# Mutating a nanobody against a SnoaL-like protein

The target was a SnoaL-like domain-containing protein from Nocardioidaceae.

Target sequence: MQRTGVTADLEGFDQVYRHHVDRVVDGDLPAVLSDMADGSVPQVFVGVETPRGAVDGFDIRSVSLDGDRAVGECVYTTAGASIGLRSGWSHDGSTWKADRLENFQP

Starting nanobody, numbered sequentially along the chain: QVQLVESGGGLVQPGGSLRLSCAASGFTFSDAVMNWYRQVPGQGLEWVTSINTGGSTTYADSVKGRFTVSRDNPKSTVSLQMNSLKPEDTGVYYCMAYDEDYPFEMHWGQGTQVTVSS

A model of the two together, with the target as the first chain:
Amino acid sequence: MQRTGVTADLEGFDQVYRHHVDRVVDGDLPAVLSDMADGSVPQVFVGVETPRGAVDGFDIRSVSLDGDRAVGECVYTTAGASIGLRSGWSHDGSTWKADRLENFQP
Amino acid sequence: QVQLVESGGGLVQPGGSLRLSCAASGFTFSDAVMNWYRQVPGQGLEWVTSINTGGSTTYADSVKGRFTVSRDNPKSTVSLQMNSLKPEDTGVYYCMAYDEDYPFEMHWGQGTQVTVSS
Repeated sequence: MQRTGVTADLEGFDQVYRHHVDRVVDGDLPAVLSDMADGSVPQVFVGVETPRGAVDGFDIRSVSLDGDRAVGECVYTTAGASIGLRSGWSHDGSTWKADRLENFQP
Repeated sequence: QVQLVESGGGLVQPGGSLRLSCAASGFTFSDAVMNWYRQVPGQGLEWVTSINTGGSTTYADSVKGRFTVSRDNPKSTVSLQMNSLKPEDTGVYYCMAYDEDYPFEMHWGQGTQVTVSS
């Protein structure tokens, strides 16, 4: 039996973040960009290092939630390299969207 | 050096048509997924359509049935036929390319202005 809130379902962020990570791993750039908040692309990527090649692994390091804000941290592995990406998310009453992105050292 | 150059924008009345073109150079065009985005005044970039390496197309709901994307690999061009244009279609249209093997190495053109107005 599934319980969901209709306007501010904050329990679902773990699932939303995992689906986002899966899209990054799949290399589906339009789907990844659709997770980004309206108006954040391309500016949110400025100064941010992204995976340089096909992603062949990931490690979700942390997921945290504070009200209508959330943070996900994931390390993505490409051939011989790892990139730590931390994304900040907000809930707009309907859905979670990412509006901040930065690197961290894995 | 990767270069994407959009052309074909202009002023058109509601219900009219325009055909945009994007000329690409500096990469293997047939390996790229080609995309159109638009920036509507007062809003961020909005995805419009994609055409993958095999020629399969997808469209935003707001343009389905009115817009058709196509590619010409020998000429390294992607085109966007825009029919039944509405004032809401006004914006700067950008061509974007990426290779599925390097999906986050995005290449953007400089854009072409489309204005739909009486």

All structures and binding changes here were predicted by computation, not measured in a laboratory.

## Round 1: P103A and F104L

Together, P103A and F104L in the nanobody's CDR3 loop reduced predicted binding. P103 had rested against target G27, while the F104 ring had filled a hydrophobic patch formed by target V24, L29, V32 and P51. The mutant could not be placed reliably on the target. Losing the aromatic ring, proline's rigidity or both may have been responsible, and the starting design remained the parent sequence.

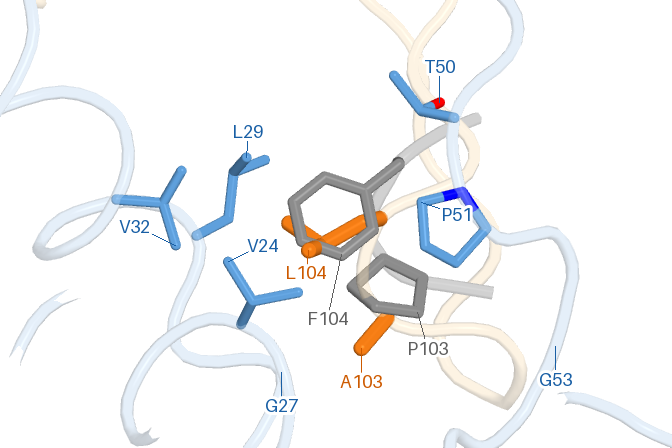
P103A and F104L are shown near target V24, G27, L29, V32 and P51, with old side chains gray, new ones orange and target residues blue. Only one of the repeated predictions is pictured each time, with dashes for its possible hydrogen bonds; the text goes by what most predictions agree on, which may be fewer bonds.

## Round 2: Y102L and F104M

Predicted binding was also reduced by Y102L with F104M. Y102 had lain against R52 and G53 in a target loop, but the mutant's contacts were uncertain. Methionine is hydrophobic yet flexible, and may have been a poor substitute for the flat F104 ring.

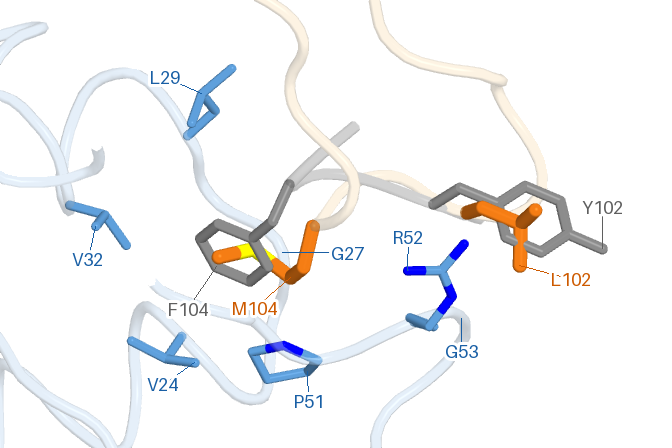
Y102L and F104M appear with target V24, L29, V32, P51, R52 and G53.

## Round 3: Y102E and P103G

Combining Y102E with P103G reduced predicted binding. The original residues had touched target R52, G53 and G27, whereas the mutant had no dependable pose. Glutamate could in principle pair with target R52, but removing an aromatic surface while adding a flexible glycine may have unsettled CDR3.

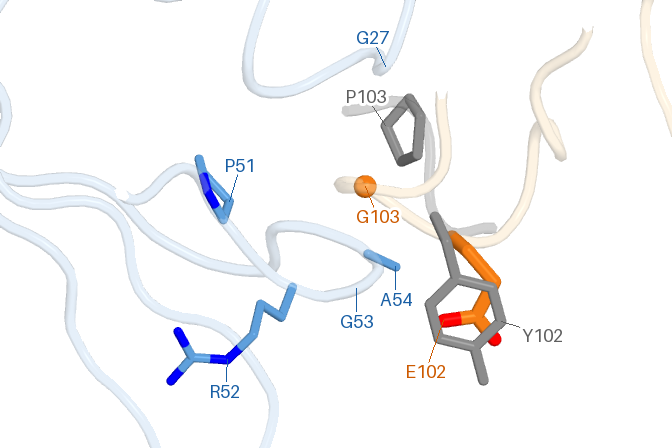
The Y102E and P103G variant is laid onto the parent's pose beside target G27, R52 and G53.

## Round 4: Y98H

The single CDR3 mutation Y98H improved predicted binding. Tyrosine had contacted L29 and P30 on a target helix. The smaller histidine kept only the L29 contact, and nanobody framework residue W47 now reached target P30. A more compact ring may have let the framework settle closer. This mutant became the parent sequence.

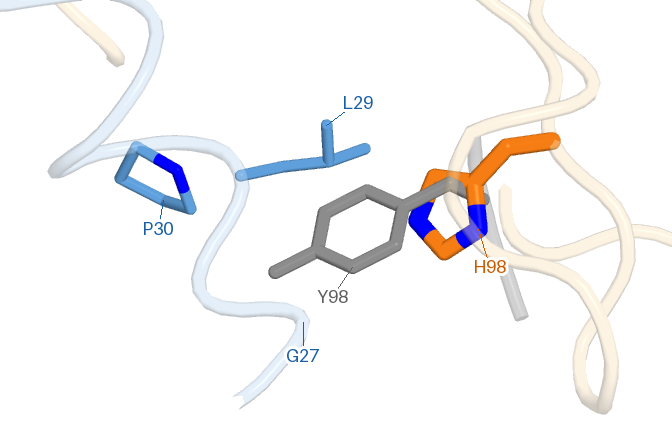
Y98H is shown beside target G27, L29 and P30.

## Round 5: H98W and M106E

With H98W and M106E, both in CDR3, predicted binding was reduced. Tryptophan touched target L29 and P30, as tyrosine had, and nanobody W47 lost P30. M106 had contacted target L29 and F45, but glutamate kept only L29, bringing a charge to a nonpolar surface.

Elsewhere, nanobody Y102 lost target R52. Gains did not compensate: nanobody P103 settled against target G27, and nanobody E105 formed a hydrogen bond to the target's G53 backbone.

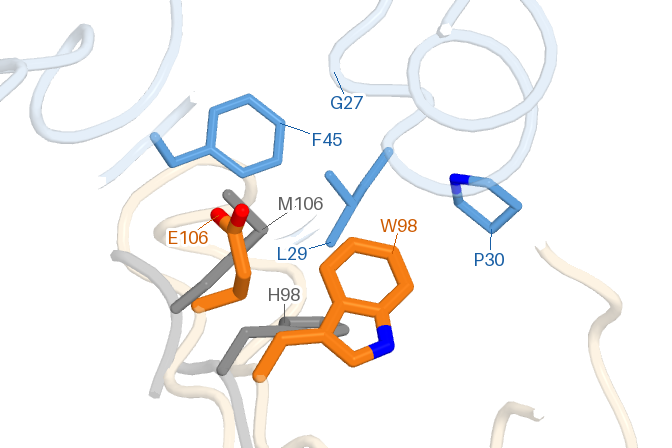
H98W and M106E are drawn with target G27, L29, P30 and F45.

## Round 6: P103I and M106I

Introducing P103I and M106I reduced predicted binding. P103 had only grazed target G27 and L29 in the parent, and isoleucine made firmer contact with G27. I106 kept target L29 but lost F45, perhaps because its branched side chain lacked methionine's reach. Nanobody Y37 gained target P30, while nanobody E105 stopped packing against target R52.

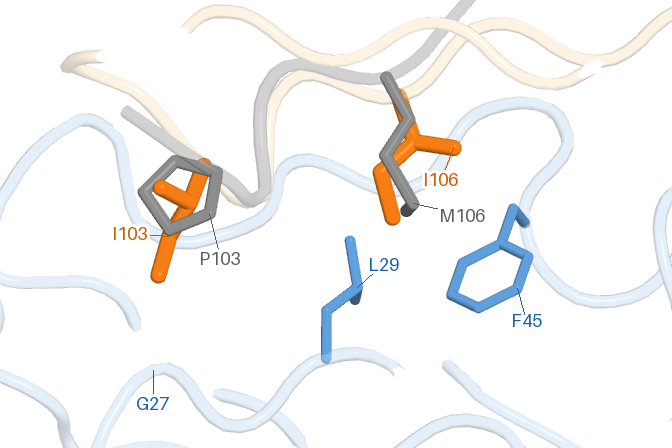
P103I and M106I appear beside target G27, L29 and F45.

## Round 7: D101Y and E105K

The CDR3 mutations D101Y and E105K left predicted binding essentially unchanged. D101 had brushed target G53 and A54, and tyrosine found no lasting partner. E105 had formed a salt bridge with target R52, whereas lysine only skimmed P51 and R52. Nanobody Y102 gained target A54, while nanobody W47 and H98 lost target P30 and L29, respectively.

Tolerance of this charge reversal suggested that the salt bridge was dispensable. Neither mutation was carried forward.

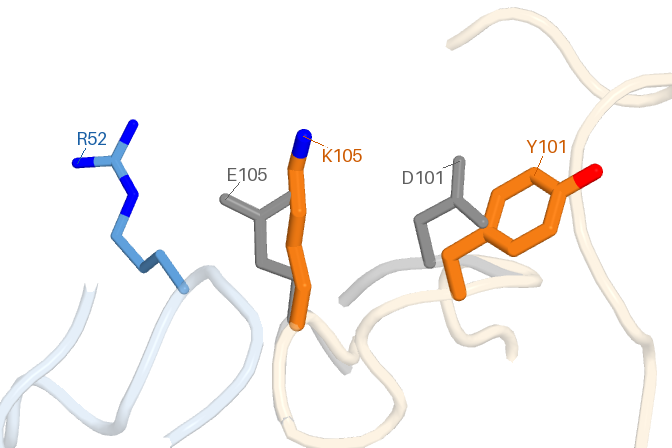
D101Y and E105K are shown with target R52.

## Round 8: Y102T and M106F

Predicted binding was reduced when Y102T accompanied M106F. Phenylalanine preserved methionine's contacts with target L29 and F45, but the short threonine lost target R52 and kept only G53. Nanobody W47 also lost target P30, and nanobody F104 lost target P51. Either mutation might have shifted the fit across the interface.

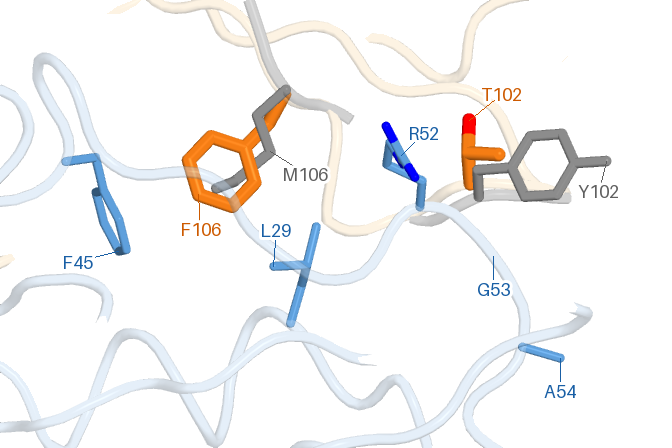
Y102T and M106F are drawn near target L29, F45, R52 and G53.

## Round 9: D101E and P103S

The pair D101E and P103S reduced predicted binding. Position 101 stayed in faint contact with target G53 and A54. Serine brushed target L29, P51, R52 and G53, where proline had brushed G27 and L29. These marginal contacts did not explain the result, although a looser CDR3 backbone was one possibility.

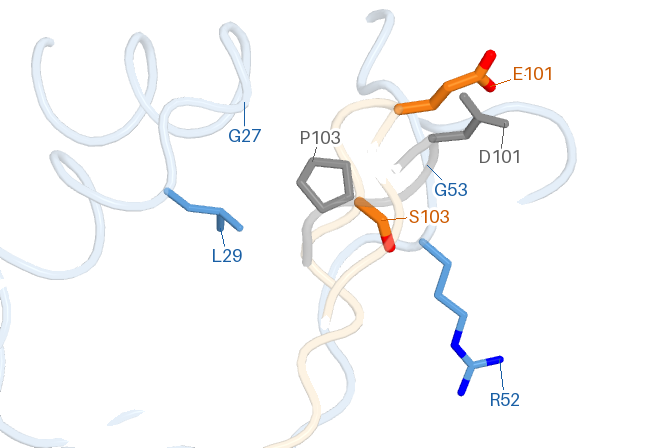
D101E and P103S appear with target G27, L29, R52 and G53.

## Round 10: Y102L and F104W

Pairing Y102L with F104W improved predicted binding. Leucine kept target R52 and gave up G53. Tryptophan retained the contacts phenylalanine had made in the parent, lying against target V24, G27, L29, V32 and P51, with a backbone hydrogen bond to T50.

The larger ring may have filled the same hydrophobic patch more completely. Y102L had fared poorly alongside F104M, which pointed to the importance of position 104, though leucine's own contribution remained unknown. Both mutations joined Y98H in the parent sequence.

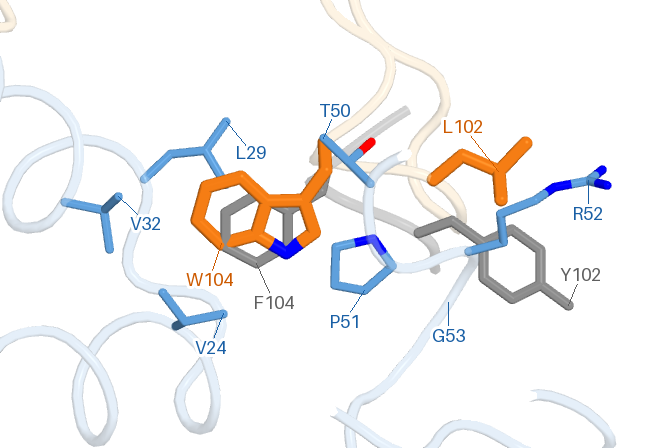
Y102L and F104W are shown among target V24, L29, V32, T50, P51 and R52.

## Round 11: W104M and M106V

Predicted binding was greatly reduced by W104M with M106V. W104 had occupied the patch around target V24 and V32, and M106 had by now reached target L33 as well as L29 and F45. No reliable complex emerged. Both replacements were hydrophobic but smaller, suggesting that this surface required size and shape as well as nonpolar character.

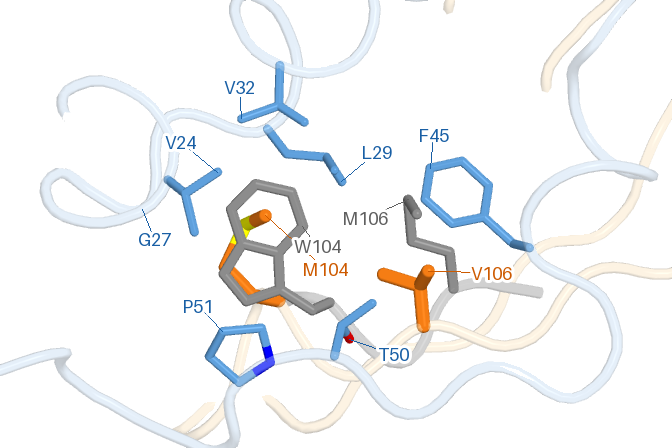
W104M and M106V are drawn with target V24, L29, V32, F45 and P51.

## Round 12: P103A and W104L

P103A and W104L sharply reduced predicted binding. In the parent, P103 had leaned on target L29, which also lined the patch holding nanobody W104. The mutant's position on the target was uncertain. As in round 1, alanine and leucine probably supplied too little rigidity, too little surface or both.

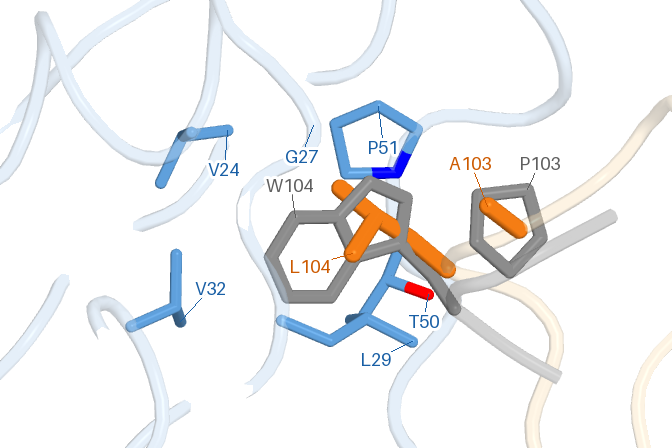
P103A and W104L appear near target V24, G27, L29, V32 and P51.

## Round 13: T58S and W104S

A large reduction in predicted binding followed T58S and W104S. T58, in CDR2, had made no consistent target contact, whereas W104 had been central to the interface. The mutant gave no trustworthy pose. Exchanging tryptophan for a small polar serine was the likelier cause, although the mutations were not tested separately.

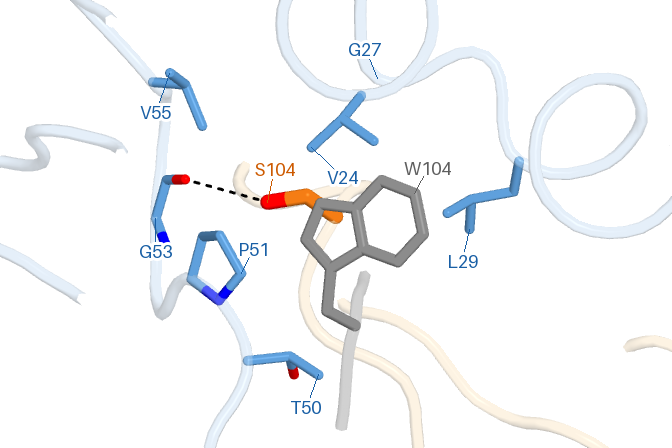
W104S is shown with target V24, G27, L29, T50 and P51.

## Round 14: H98V and L102N

H98V combined with L102N strongly reduced predicted binding. Valine scarcely reached target L29, against which histidine had rested. Asparagine traded leucine's packing against target R52 for a hydrogen bond to the G53 backbone. That bond apparently could not make up for weaker packing at both positions.

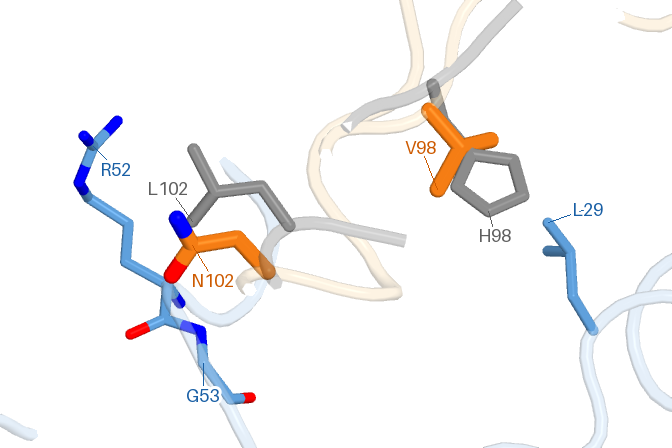
H98V and L102N are drawn beside target L29, R52 and G53.

## Round 15: W104T and E105L

With W104T and E105L, predicted binding was greatly reduced. The mutations removed both the ring that had filled the target's hydrophobic patch and the charge that had paired with target R52. New contacts could not be assigned with confidence. Because losing the salt bridge had been tolerated in round 7, the small threonine was the stronger suspect.

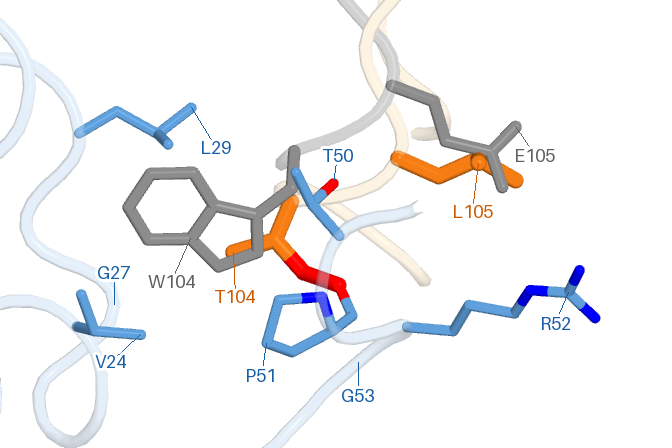
W104T and E105L appear with target V24, L29, T50, P51 and R52.

## Round 16: P103R

On its own, P103R sharply reduced predicted binding. Arginine gave up proline's contact with target L29, instead lying against G27 and donating a hydrogen bond to its backbone. Nanobody M106 also lost target L33. This isolated change suggested that proline's compact, rigid ring helped position its CDR3 neighbours and was worth more than an added hydrogen bond.

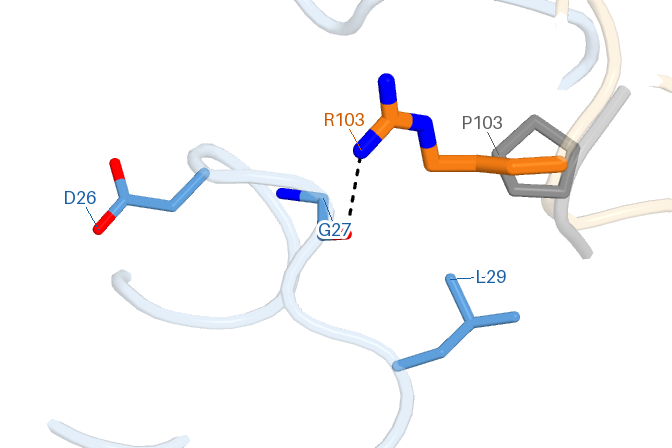
P103R is shown beside target D26, G27 and L29.

## Round 17: D101S and P103H

Predicted binding was much reduced by D101S and P103H. Serine lost aspartate's already faint contact with target G53. Histidine lay against G53 rather than proline's partner, target L29. The result fitted a structural role for proline, though an effect of D101S could not be excluded.

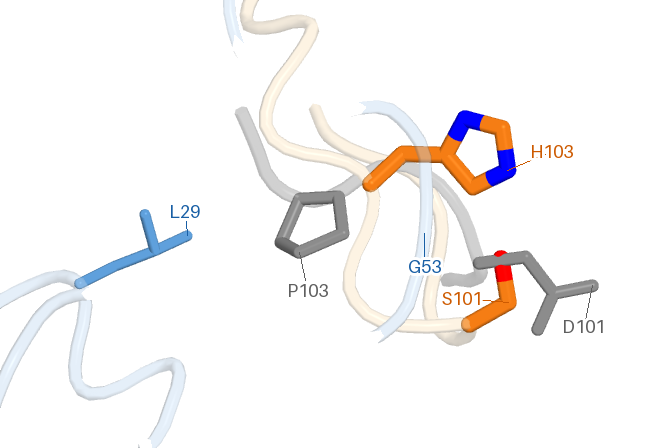
D101S and P103H are drawn with target L29 and G53.

## Round 18: D99E and E105V

D99E and E105V together greatly improved predicted binding. CDR3 position 99 had no persistent target contact before or after. At 105, the salt bridge to target R52 gave way to valine packing against the same residue.

Arginine has a hydrocarbon stem beneath its charged tip, so it can suit a nonpolar partner. The contacts alone did not explain the size of the gain, however, and D99E may have acted through loop shape. Both mutations entered the parent sequence.

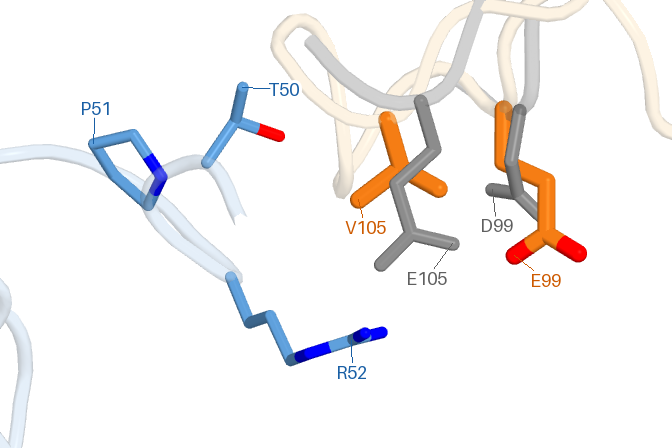
D99E and E105V appear with target T50, P51 and R52.

## Round 19: L102P and W104S

Introducing L102P and W104S greatly reduced predicted binding. L102 had rested on target R52 and W104 had filled the hydrophobic patch, but the mutant could not be placed convincingly. Serine again removed the large ring, and a second proline beside nanobody P103 may have distorted the loop. Neither mutation was kept.

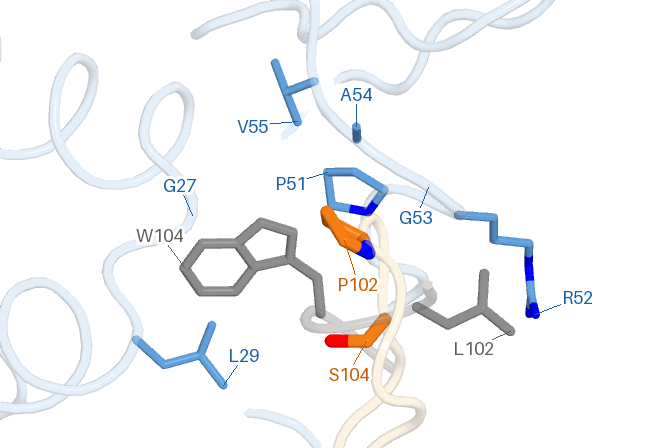
The L102P and W104S variant is laid onto the parent's pose near target G27, L29, P51 and R52.

## The design with Y98H, D99E, Y102L, F104W and E105V

The best design came from round 18. Its predicted binding was greatly improved over the starting nanobody, and its interface was modelled with confidence.

Final sequence: QVQLVESGGGLVQPGGSLRLSCAASGFTFSDAVMNWYRQVPGQGLEWVTSINTGGSTTYADSVKGRFTVSRDNPKSTVSLQMNSLKPEDTGVYYCMAHEEDLPWVMHWGQGTQVTVSS

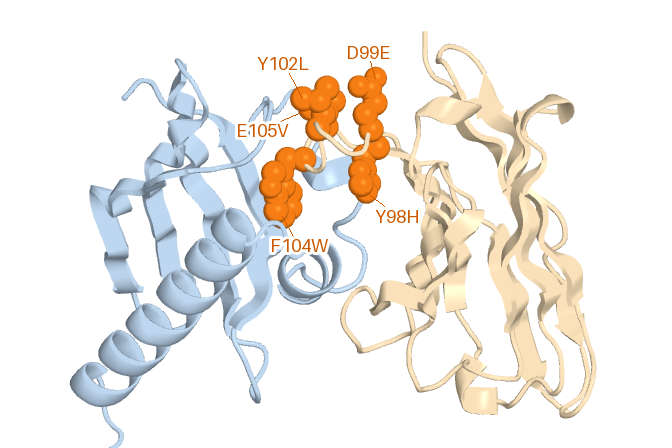
The whole final complex is shown with the target pale blue, the nanobody pale orange and side chains that differ from the start as orange spheres.

## What the predictions favored

Above all, the predictions favored a large aromatic residue at nanobody position 104, set against target V24, G27, L29, V32 and P51. Tryptophan featured in the best design, and every variant with a nonaromatic residue there lacked a reliable pose, although each also carried a second mutation.

Around that anchor, they favored proline at 103, methionine at 106 reaching target L29, L33 and F45, and a compact histidine at 98 against target L29. Target R52 was best served by nonpolar leucine at 102 and valine at 105, which arrived alongside F104W and D99E, respectively.

The nanobody framework completed the modelled interface. Its Y37, L45, W47, Y94 and W108 covered target P30, L33, V41 and P42, and its Q39 formed a hydrogen bond to the target's G39 backbone. These positions were never mutated, so their preferences remained untested.

The predictions argued against shrinking nanobody residue 104, replacing P103 or M106, putting a bulkier ring at 98, or placing glutamate, threonine or asparagine at 102, though most of that evidence came from paired mutations. Overall, they favored close hydrophobic packing, and new hydrogen bonds did not rescue designs that gave it up.